Mutating an antibody Fv against a DHHA1 domain-containing protein

The target is a DHHA1 domain-containing protein from Candidatus Nanohaloarchaea, possibly a single domain of a longer chain.

Target sequence: MQDEFNEVMDNYENEREIDREKMIIFFELESDFNITSSISTNMSTKTPDWIHLVIQKDEEANISARCQSGRVDLGKLMRKALPEEAVENGAEAGGHAKAAGASMDIEYLDEFKDNFTEIVD

The binder is an antibody Fv, numbered sequentially along each chain: VH: EVQLVESGGGLIQPGGSLRLSCAASGLTISDYAMHWVRQAPGKGLEWVSVLDEDGNTAYADSVKGRFTISRNNSKNTLYLQMNSLRAEDTAIYYCARSFFGTIRSWGQGTLVTVSS VL: DIQMTQSPSSVSASVGDRVTITCRASQGIDDDLAWYQQKPGKAPQLLIYAAEDLQSGVPPRFSGSGSGTDFTLTITSLQPEDFASYYCQQSYDETHLTFGGGTKVEIK

In silico complex, binder last:
């Protein structure tokens, strides 16, 4: 776990997607370990006003979100961004203002990201 | 389809021990926080214990030191080891899966009766 | 522990009535509040999460409201299948969940 965490952090700057208008950073990865929460916490300390989404992809997308300043309510945003069809097929979202998560079948990830970006101020 | 199936309940004397099992299908229990919740006959719901996806555990004060939650990932099965059982432990015991603390899936329960 | 005080403990009502159940937390819990329905002899089922969001498949006559410490579950136009027990549950402290004492909705 720690070795994989360090390897992922080495690639972060080159592989992240940035929406500068909305102050959102997306970082997608594939891993056999459940490390998205640790990664998102580490990455968000440098830019506390930015929304950081760390997305672990396999058959499902598992998302960890952080915004350390709390300028948005991530729990509400994550729930609102879920596509209706995804929820009907078992997608879930939860958490608090500064830290939240979501899980969905991988086919819904792109729609989720579009929805999430649209609803962020 | 998610299913949680509890087993191992029965009649036991005070001071005895019993191990409950919860076999899961349609989900991988190590990916979620898993709970035991009990309900005494005619009474409300009482949270008993959690085992989270990181392996951390927590217990209600009424069972701490007597009950142990655990899992076997290869069998996709959650356990509750209950020791030093008391009459007030008589209840239906539910296995439950949560997401951010909200219980999203419940088993049908297994009855534990502690009586002399 | 976060204590959840649920009231009333029971209510007698007729089909078509509006039923309101309240839940109060001993400290602020934001919107981290769920409601469950339990029919006799069955496991509980999730009705509402995050204080106001309906679980998939839950009829729109159910609604939840509140934030902080005071929460309400409302059933508009009670139906025969709604005679059940209802429980609130805080999810704010994920390492120590607590339930309200329950409300039994009975036919008048």
């Amino acid at each position: 776990m720690q070795d994989e965490f360090n390897e992922v952090m080495d690639n972060y700057e080159n592989e992240r997607e940035i929406d500068r208008e909305k102050m959102i950073i997306f970082f997608e990865l594939e891993s056999d370990f459940n490390i998205t929460s640790s990664i998102s916490t580490n990455m968000s300390t440098k830019t506390p006003d930015w929304i950081h989404l760390v997305i672990q992809k396999d058959e499902e997308a598992n998302i960890s979100a952080r915004c350390q300043s709390g300028r948005v309510d991530l729990g509400k945003l994550m729930r609102k961004a879920l596509p209706e069809e995804a929820v009907e097929n078992g997608a879930e979202a939860g958490g608090h203002a500064k830290a939240a998560g979501a899980s969905m079948d991988i086919e819904y990830l792109d729609e989720f990201k579009d929805n999430f970006t649209e609803i962020v101020d | 389809e998610v299913q949680l199936v509890e087993s191992g309940g029965g009649l036991i004397q005070p001071g005895g021990s019993l191990r409950l099992s919860c076999a899961a299908s349609g989900l991988t229990i190590s990916d979620y926080a898993m709970h035991w919740v009990r309900q005494a006959p005619g009474k409300g719901l009482e949270w008993v214990s959690v085992l989270d996806e990181d392996g951390n555990t927590a217990y209600a004060d009424s069972v701490k030191g007597r009950f142990t939650i655990s899992r076997n990932n290869s069998k996709n099965t959650l356990y509750l080891q209950m020791n030093s059982l008391r009459a007030e432990d008589t209840a239906i015991y539910y296995c439950a899966r949560s997401f951010f603390g909200t219980i999203r899936s419940w088993g049908q329960g297994t009855l534990v009766t502690v009586s002399s | 522990d976060i204590q959840m005080t649920q009231s009333p403990s029971s209510v007698s009502a007729s089909v078509g009535d509006r039923v309101t159940i309240t839940c109060r937390a001993s400290q602020g819990i934001d919107d981290d509040l769920a409601w469950y329905q339990q029919k006799p002899g069955k496991a509980p089922q999730l009705l509402i999460y995050a204080a106001e969001d309906l679980q998939s498949g839950v009829p729109p006559r159910f609604s939840g409201s509140g934030s902080g410490t005071d929460f309400t579950l409302t059933i508009t136009s009670l139906q025969p299948e709604d005679f059940a027990s209802y429980y609130c549950q805080q999810s704010y402290d994920e390492t120590h969940l607590t339930f309200g004492g329950g409300t039994k909705v009975e036919i008048k």

The site on the target centers on a glycine- and alanine-rich stretch, with strand segments E92–G94 and A99–S103 and a loop carrying G95 and H96. Nearby are D73 and the helical residues K76 and R79. All structures and binding outcomes here are computed, not measured. Each variant is built on, and compared with, the best design so far, called the parent sequence.

We begin with light-chain Y49→D, at a framework tyrosine that rests against target R79. The variant looks like a better predicted binder than the parent sequence and is carried forward. D49 forms a salt bridge with R79, while light-chain D31 loses its own bridge to that residue. A well-placed carboxylate probably suits the arginine better than an aromatic ring does.

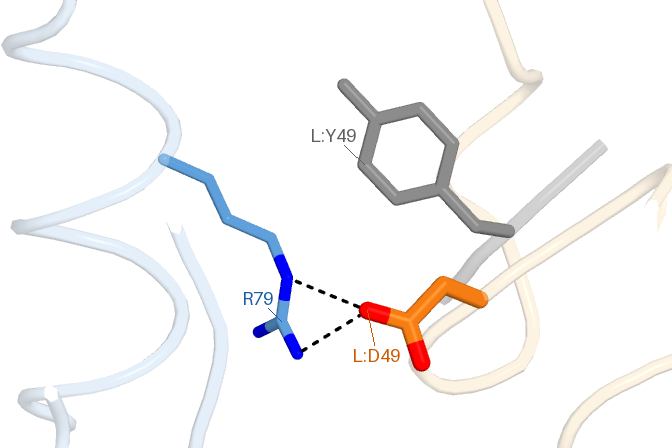
Light-chain Y49→D beside target R79, with the old side chain gray, the new one orange and target residues blue. Each close-up shows one of several predicted models, with close polar atoms joined by dashes; some don't hold up in repeat predictions, and the text doesn't count them.

Heavy-chain R104→Y replaces a CDR-H3 arginine that hydrogen-bonds to the backbone of target A93 and lies near the like charge of R79. The predicted result is a large setback. The complex cannot be modelled with confidence, so there are no new contacts to interpret, though the lost backbone bond may matter.

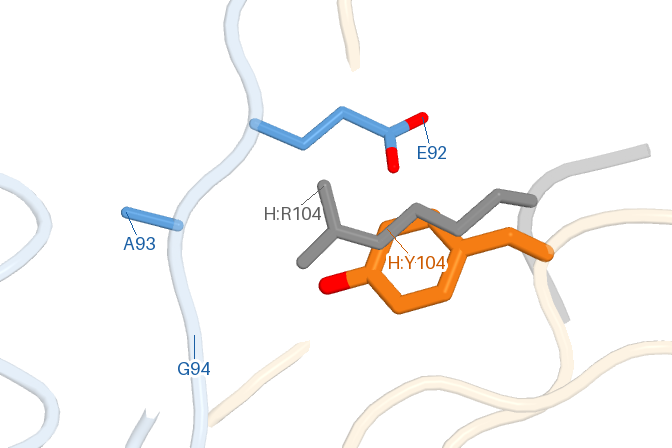
Heavy-chain R104→Y with target E92, A93 and G94.

Light-chain D31→E lengthens a CDR-L1 acid that sits close to another acid, target D73. The mutation leaves predicted binding about unchanged and is not kept. E31 reaches target K76 for a salt bridge but remains near D73, so attraction and repulsion may offset each other.

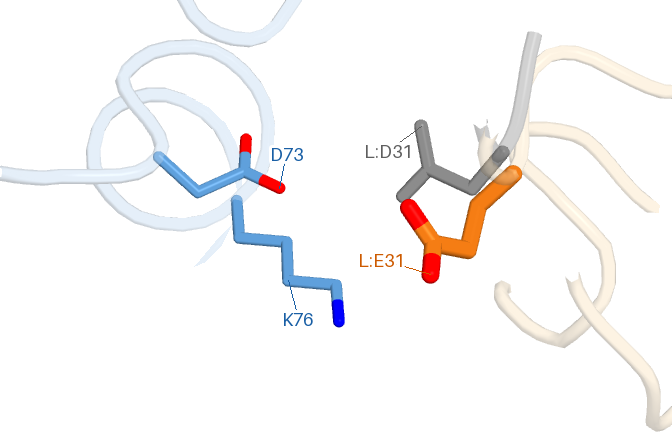
Light-chain D31→E with target D73 and K76.

Heavy-chain F99→W enlarges a CDR-H3 ring that lies across target E92, A93, G94, G101 and A102. This is likely detrimental to binding, relative to the parent sequence. W99 loses G94 while keeping the other contacts, and a new backbone hydrogen bond from heavy-chain F100 to target H96 does not compensate. The indole seems to fit this surface less well.

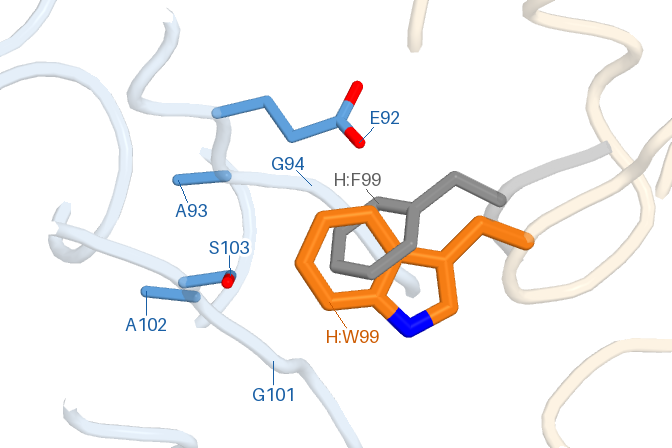
Heavy-chain F99→W with target E92–G94 and G101–S103.

Heavy-chain F99→V puts a small branched side chain in place of the same ring. The variant looks like a far worse predicted binder, and no reliable binding arrangement emerges. Valine is hydrophobic but probably too short to span both target strands.

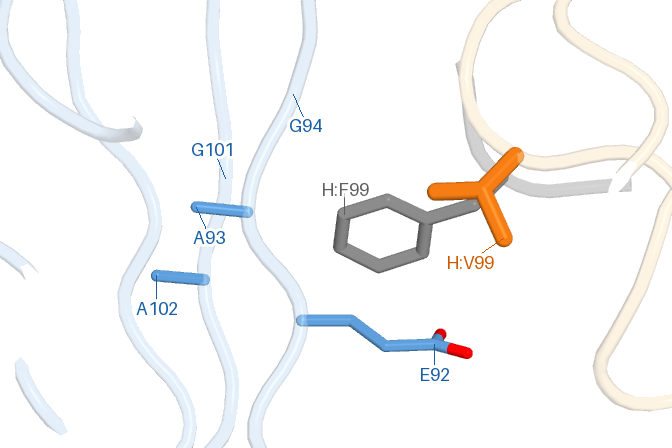
Heavy-chain F99→V with target E92–G94, G101 and A102.

Light-chain D53→E alters a CDR-L2 residue that both leans on target R79 and forms a salt bridge with it. In the prediction, this is a neutral change, so D53 stays. E53 still touches R79 but loses the bridge, which may be dispensable while light-chain D49 supplies one.

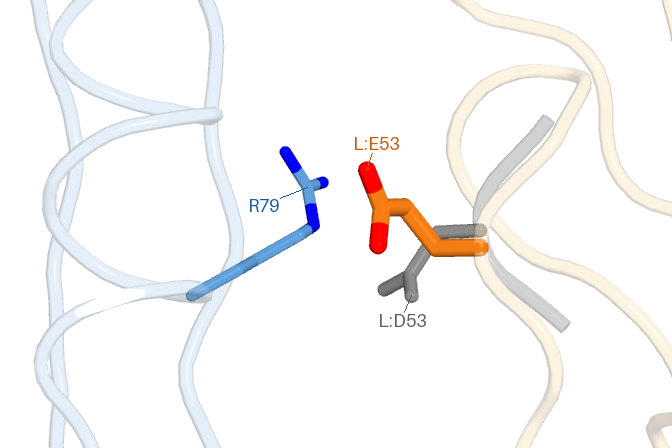
Light-chain D53→E beside target R79.

Light-chain A50→E adds an acid where alanine only grazes target R79. Computed binding stays about the same, and the mutation is not adopted. E50 lies against R79 and hydrogen-bonds to the backbone of target G95, and heavy-chain R104 gains a salt bridge to target E92. However, heavy-chain F100 loses contact with target G94, so gains and losses may cancel.

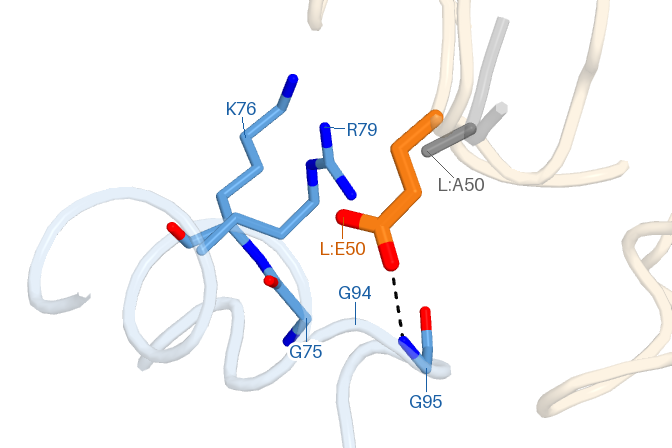
Light-chain A50→E with target G75, K76, R79, G94 and G95.

Heavy-chain R104→I returns to the arginine that bonds to the target A93 backbone, this time with an aliphatic replacement. It is expected to harm binding. I104 rests on target E92 and the Fv shifts, bringing heavy-chain D31 and Y32 to the region of target D58, E60 and N62 while heavy-chain F100 leaves target G94, G95 and G101. Taken with the tyrosine result, this suggests that arginine helps hold CDR-H3 in register, despite the nearby positive charge.

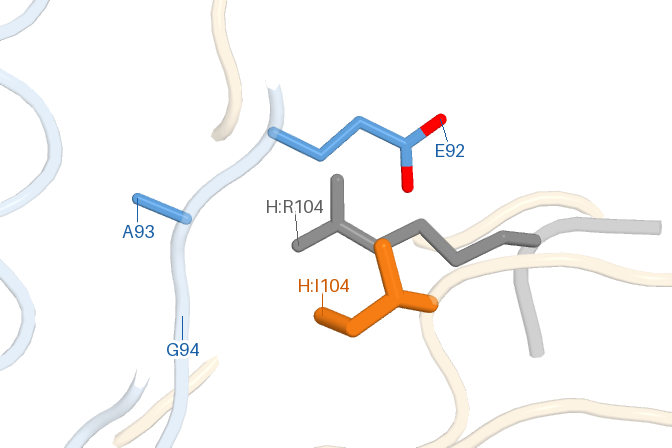
Heavy-chain R104→I with target E92, A93 and G94.

Light-chain D32→T changes a CDR-L1 aspartate that touches and hydrogen-bonds to target H96. This variant looks much worse than the parent sequence in predicted binding. T32 keeps the touch but not the hydrogen bond, and light-chain E94 also loses its hydrogen bond and packing with H96. The carboxylate apparently supports a polar network around the histidine that a hydroxyl cannot maintain.

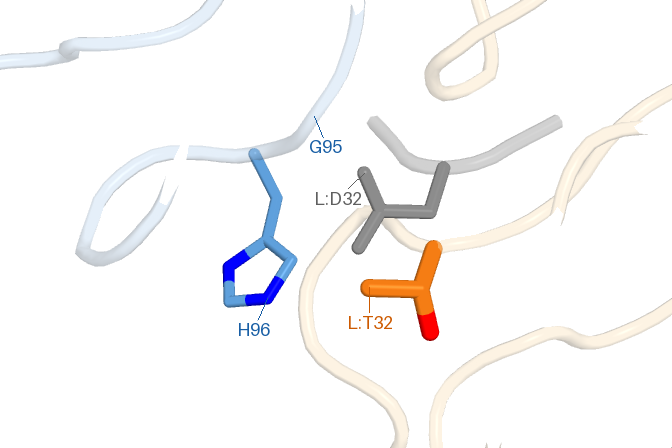
Light-chain D32→T with target G95 and H96.

Light-chain S91→G removes a CDR-L3 side chain that just brushes target H96. The computed outcome is a setback. G91 has no lasting target contact, and light-chain E94 stops packing against H96. Serine may help shape the loop, which glycine would make more flexible.

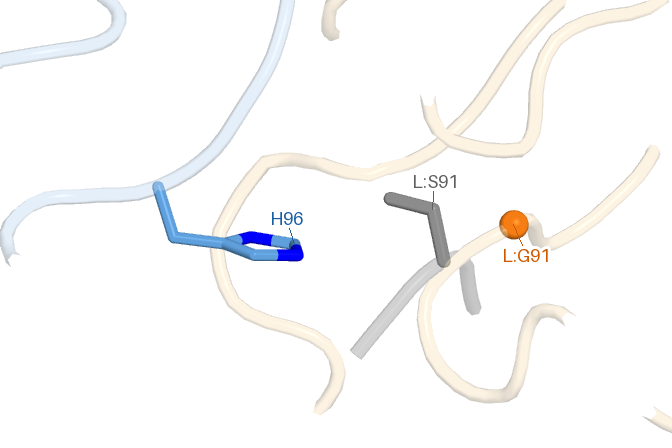
Light-chain S91→G beside target H96.

Heavy-chain D54→G affects a CDR-H2 residue with no consistent target contact. It leaves predicted binding essentially unchanged and is not retained. Glycine makes no steady contact either, as fits a position outside the interface.

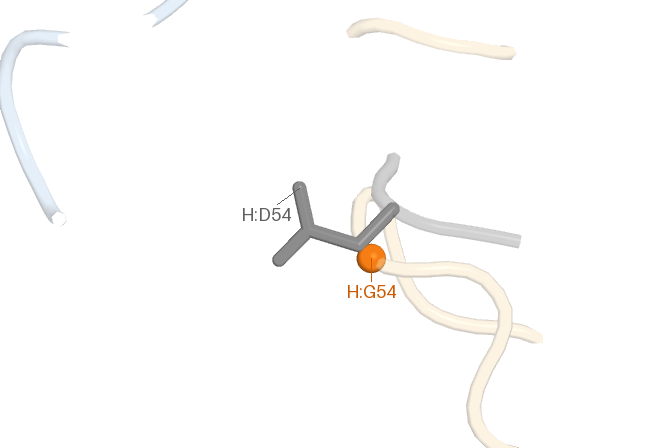
Heavy-chain D54→G, with no target residue close enough to draw.

Heavy-chain F100→H swaps a CDR-H3 ring that covers target G94, G95, A100 and G101 for a smaller, polar one. Relative to the parent sequence, it is likely detrimental to binding. H100 keeps those contacts and adds a hydrogen bond to the G101 backbone, while light-chain D53 loses its salt bridge to target R79. Broad nonpolar coverage may be worth more here than the added bond.

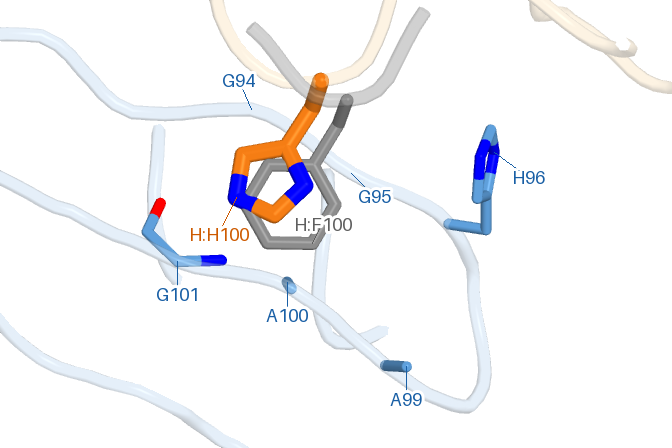
Heavy-chain F100→H with target G94–H96 and A99–G101.

Heavy-chain F100→W places a larger ring over the same glycine-rich patch. The variant looks like a better predicted binder and becomes the parent sequence, joining light-chain D49. W100 keeps the earlier contacts and extends to target H96 and A99, and light-chain A50 settles against target R79. Glycines leave the backbone exposed, which probably lets the wide, flat indole lie close.

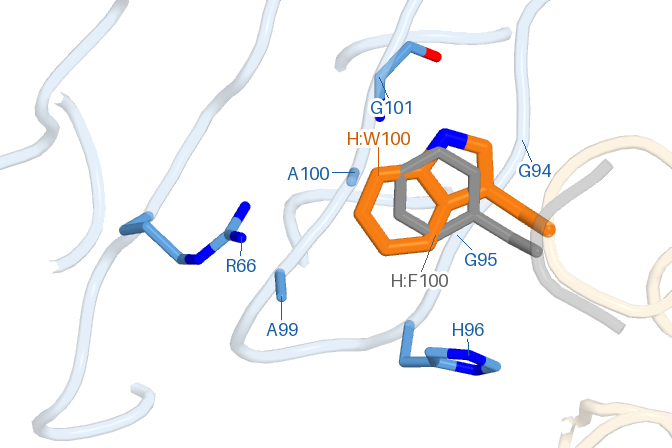
Heavy-chain F100→W with target R66, G94–H96 and A99–G101.

Light-chain D49→G removes the side chain that forms a salt bridge with target R79. In the model, this is a setback. G49 makes no steady contact, which supports the inference that aspartate contributes through its charge pairing, beyond simply replacing a bulky tyrosine.

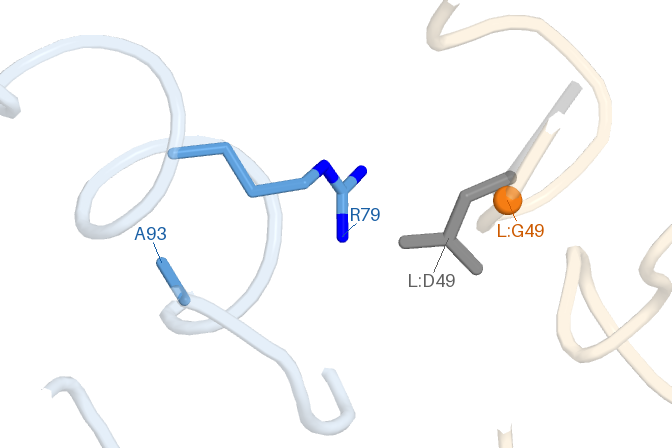
Light-chain D49→G with target R79 and A93.

Heavy-chain F99→S trades the ring spanning target E92–G94, G101 and A102 for a small polar group. It greatly weakens predicted binding, leaving no trustworthy model of the complex. Since valine and tryptophan also fare worse, this position seems to need a ring of about phenylalanine's size.

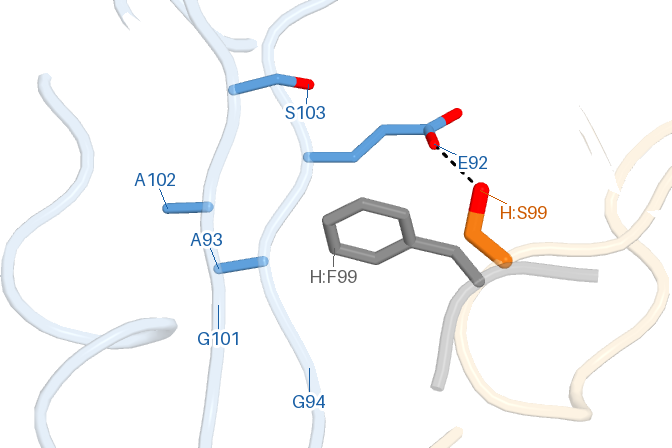
Heavy-chain F99→S with target E92–G94 and G101–S103.

Heavy-chain R97→Q neutralizes a residue that forms a salt bridge with target E92. This is expected to be strongly detrimental to binding. Q97 has no stable target contact, and heavy-chain F99 loses target G101 and A102. New salt bridges from light-chain D31 and E52 to target K76 do not make up the loss, suggesting that R97 also helps seat the neighboring ring.

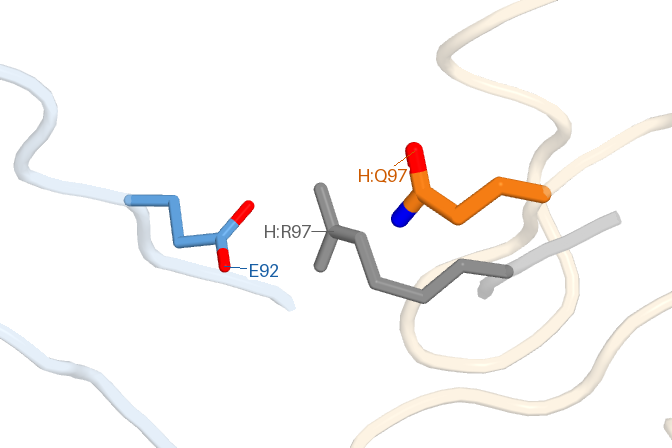
Heavy-chain R97→Q beside target E92.

Light-chain D53→T removes an acid that, in the current parent sequence, only skims target R79. The variant looks like neither a better nor a worse predicted binder and is not kept. T53 makes similarly slight contact, consistent with a tolerant position at the edge of the site.

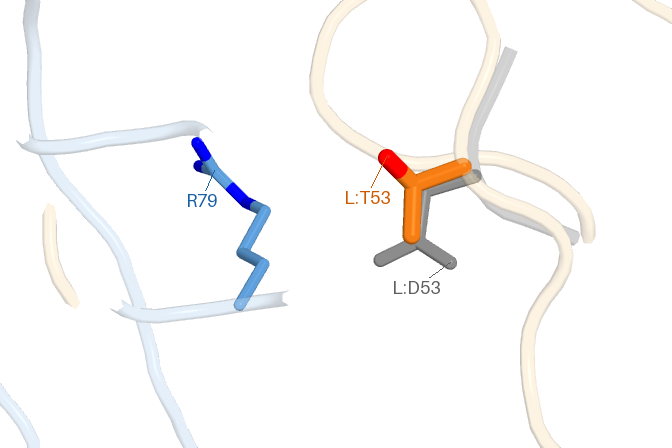
Light-chain D53→T beside target R79.

The best design overall carries light-chain Y49→D and heavy-chain F100→W. It is predicted to bind far better than the starting Fv, with moderate confidence in the modelled interface.

Final sequence: VH: EVQLVESGGGLIQPGGSLRLSCAASGLTISDYAMHWVRQAPGKGLEWVSVLDEDGNTAYADSVKGRFTISRNNSKNTLYLQMNSLRAEDTAIYYCARSFWGTIRSWGQGTLVTVSS VL: DIQMTQSPSSVSASVGDRVTITCRASQGIDDDLAWYQQKPGKAPQLLIDAAEDLQSGVPPRFSGSGSGTDFTLTITSLQPEDFASYYCQQSYDETHLTFGGGTKVEIK

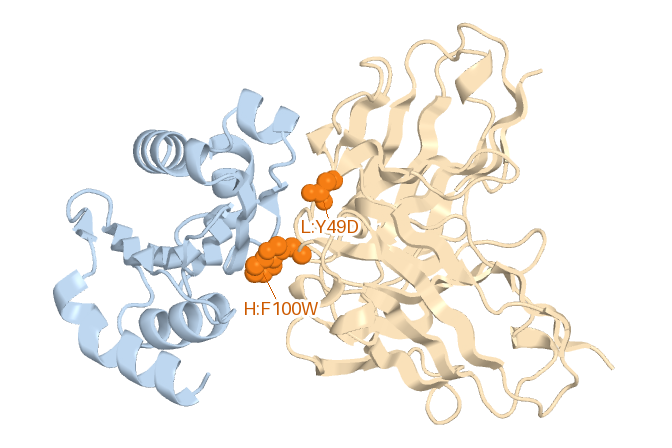
The final complex, with the target pale blue, the binder pale orange and side chains that differ from the start shown as orange spheres.

For this target, the predictions favor aromatic rings over the glycine-rich surface, sized to their positions: phenylalanine at heavy-chain 99 and tryptophan at heavy-chain 100. Around them, they favor arginine at heavy-chain 97 for target E92, arginine at heavy-chain 104 for the target A93 backbone, and aspartate at light-chain 49 for target R79. Target H96 appears best served by light-chain D32 and E94, with light-chain S91 left in place.

The predictions argue against small or polar replacements for either ring, a larger ring at heavy-chain 99, and removing those charged partners. Light-chain 31, 50 and 53 and heavy-chain 54 tolerate the mutations tried without gaining from them. An extra salt bridge or hydrogen bond is not enough by itself to improve predicted binding, particularly when the central rings lose contact.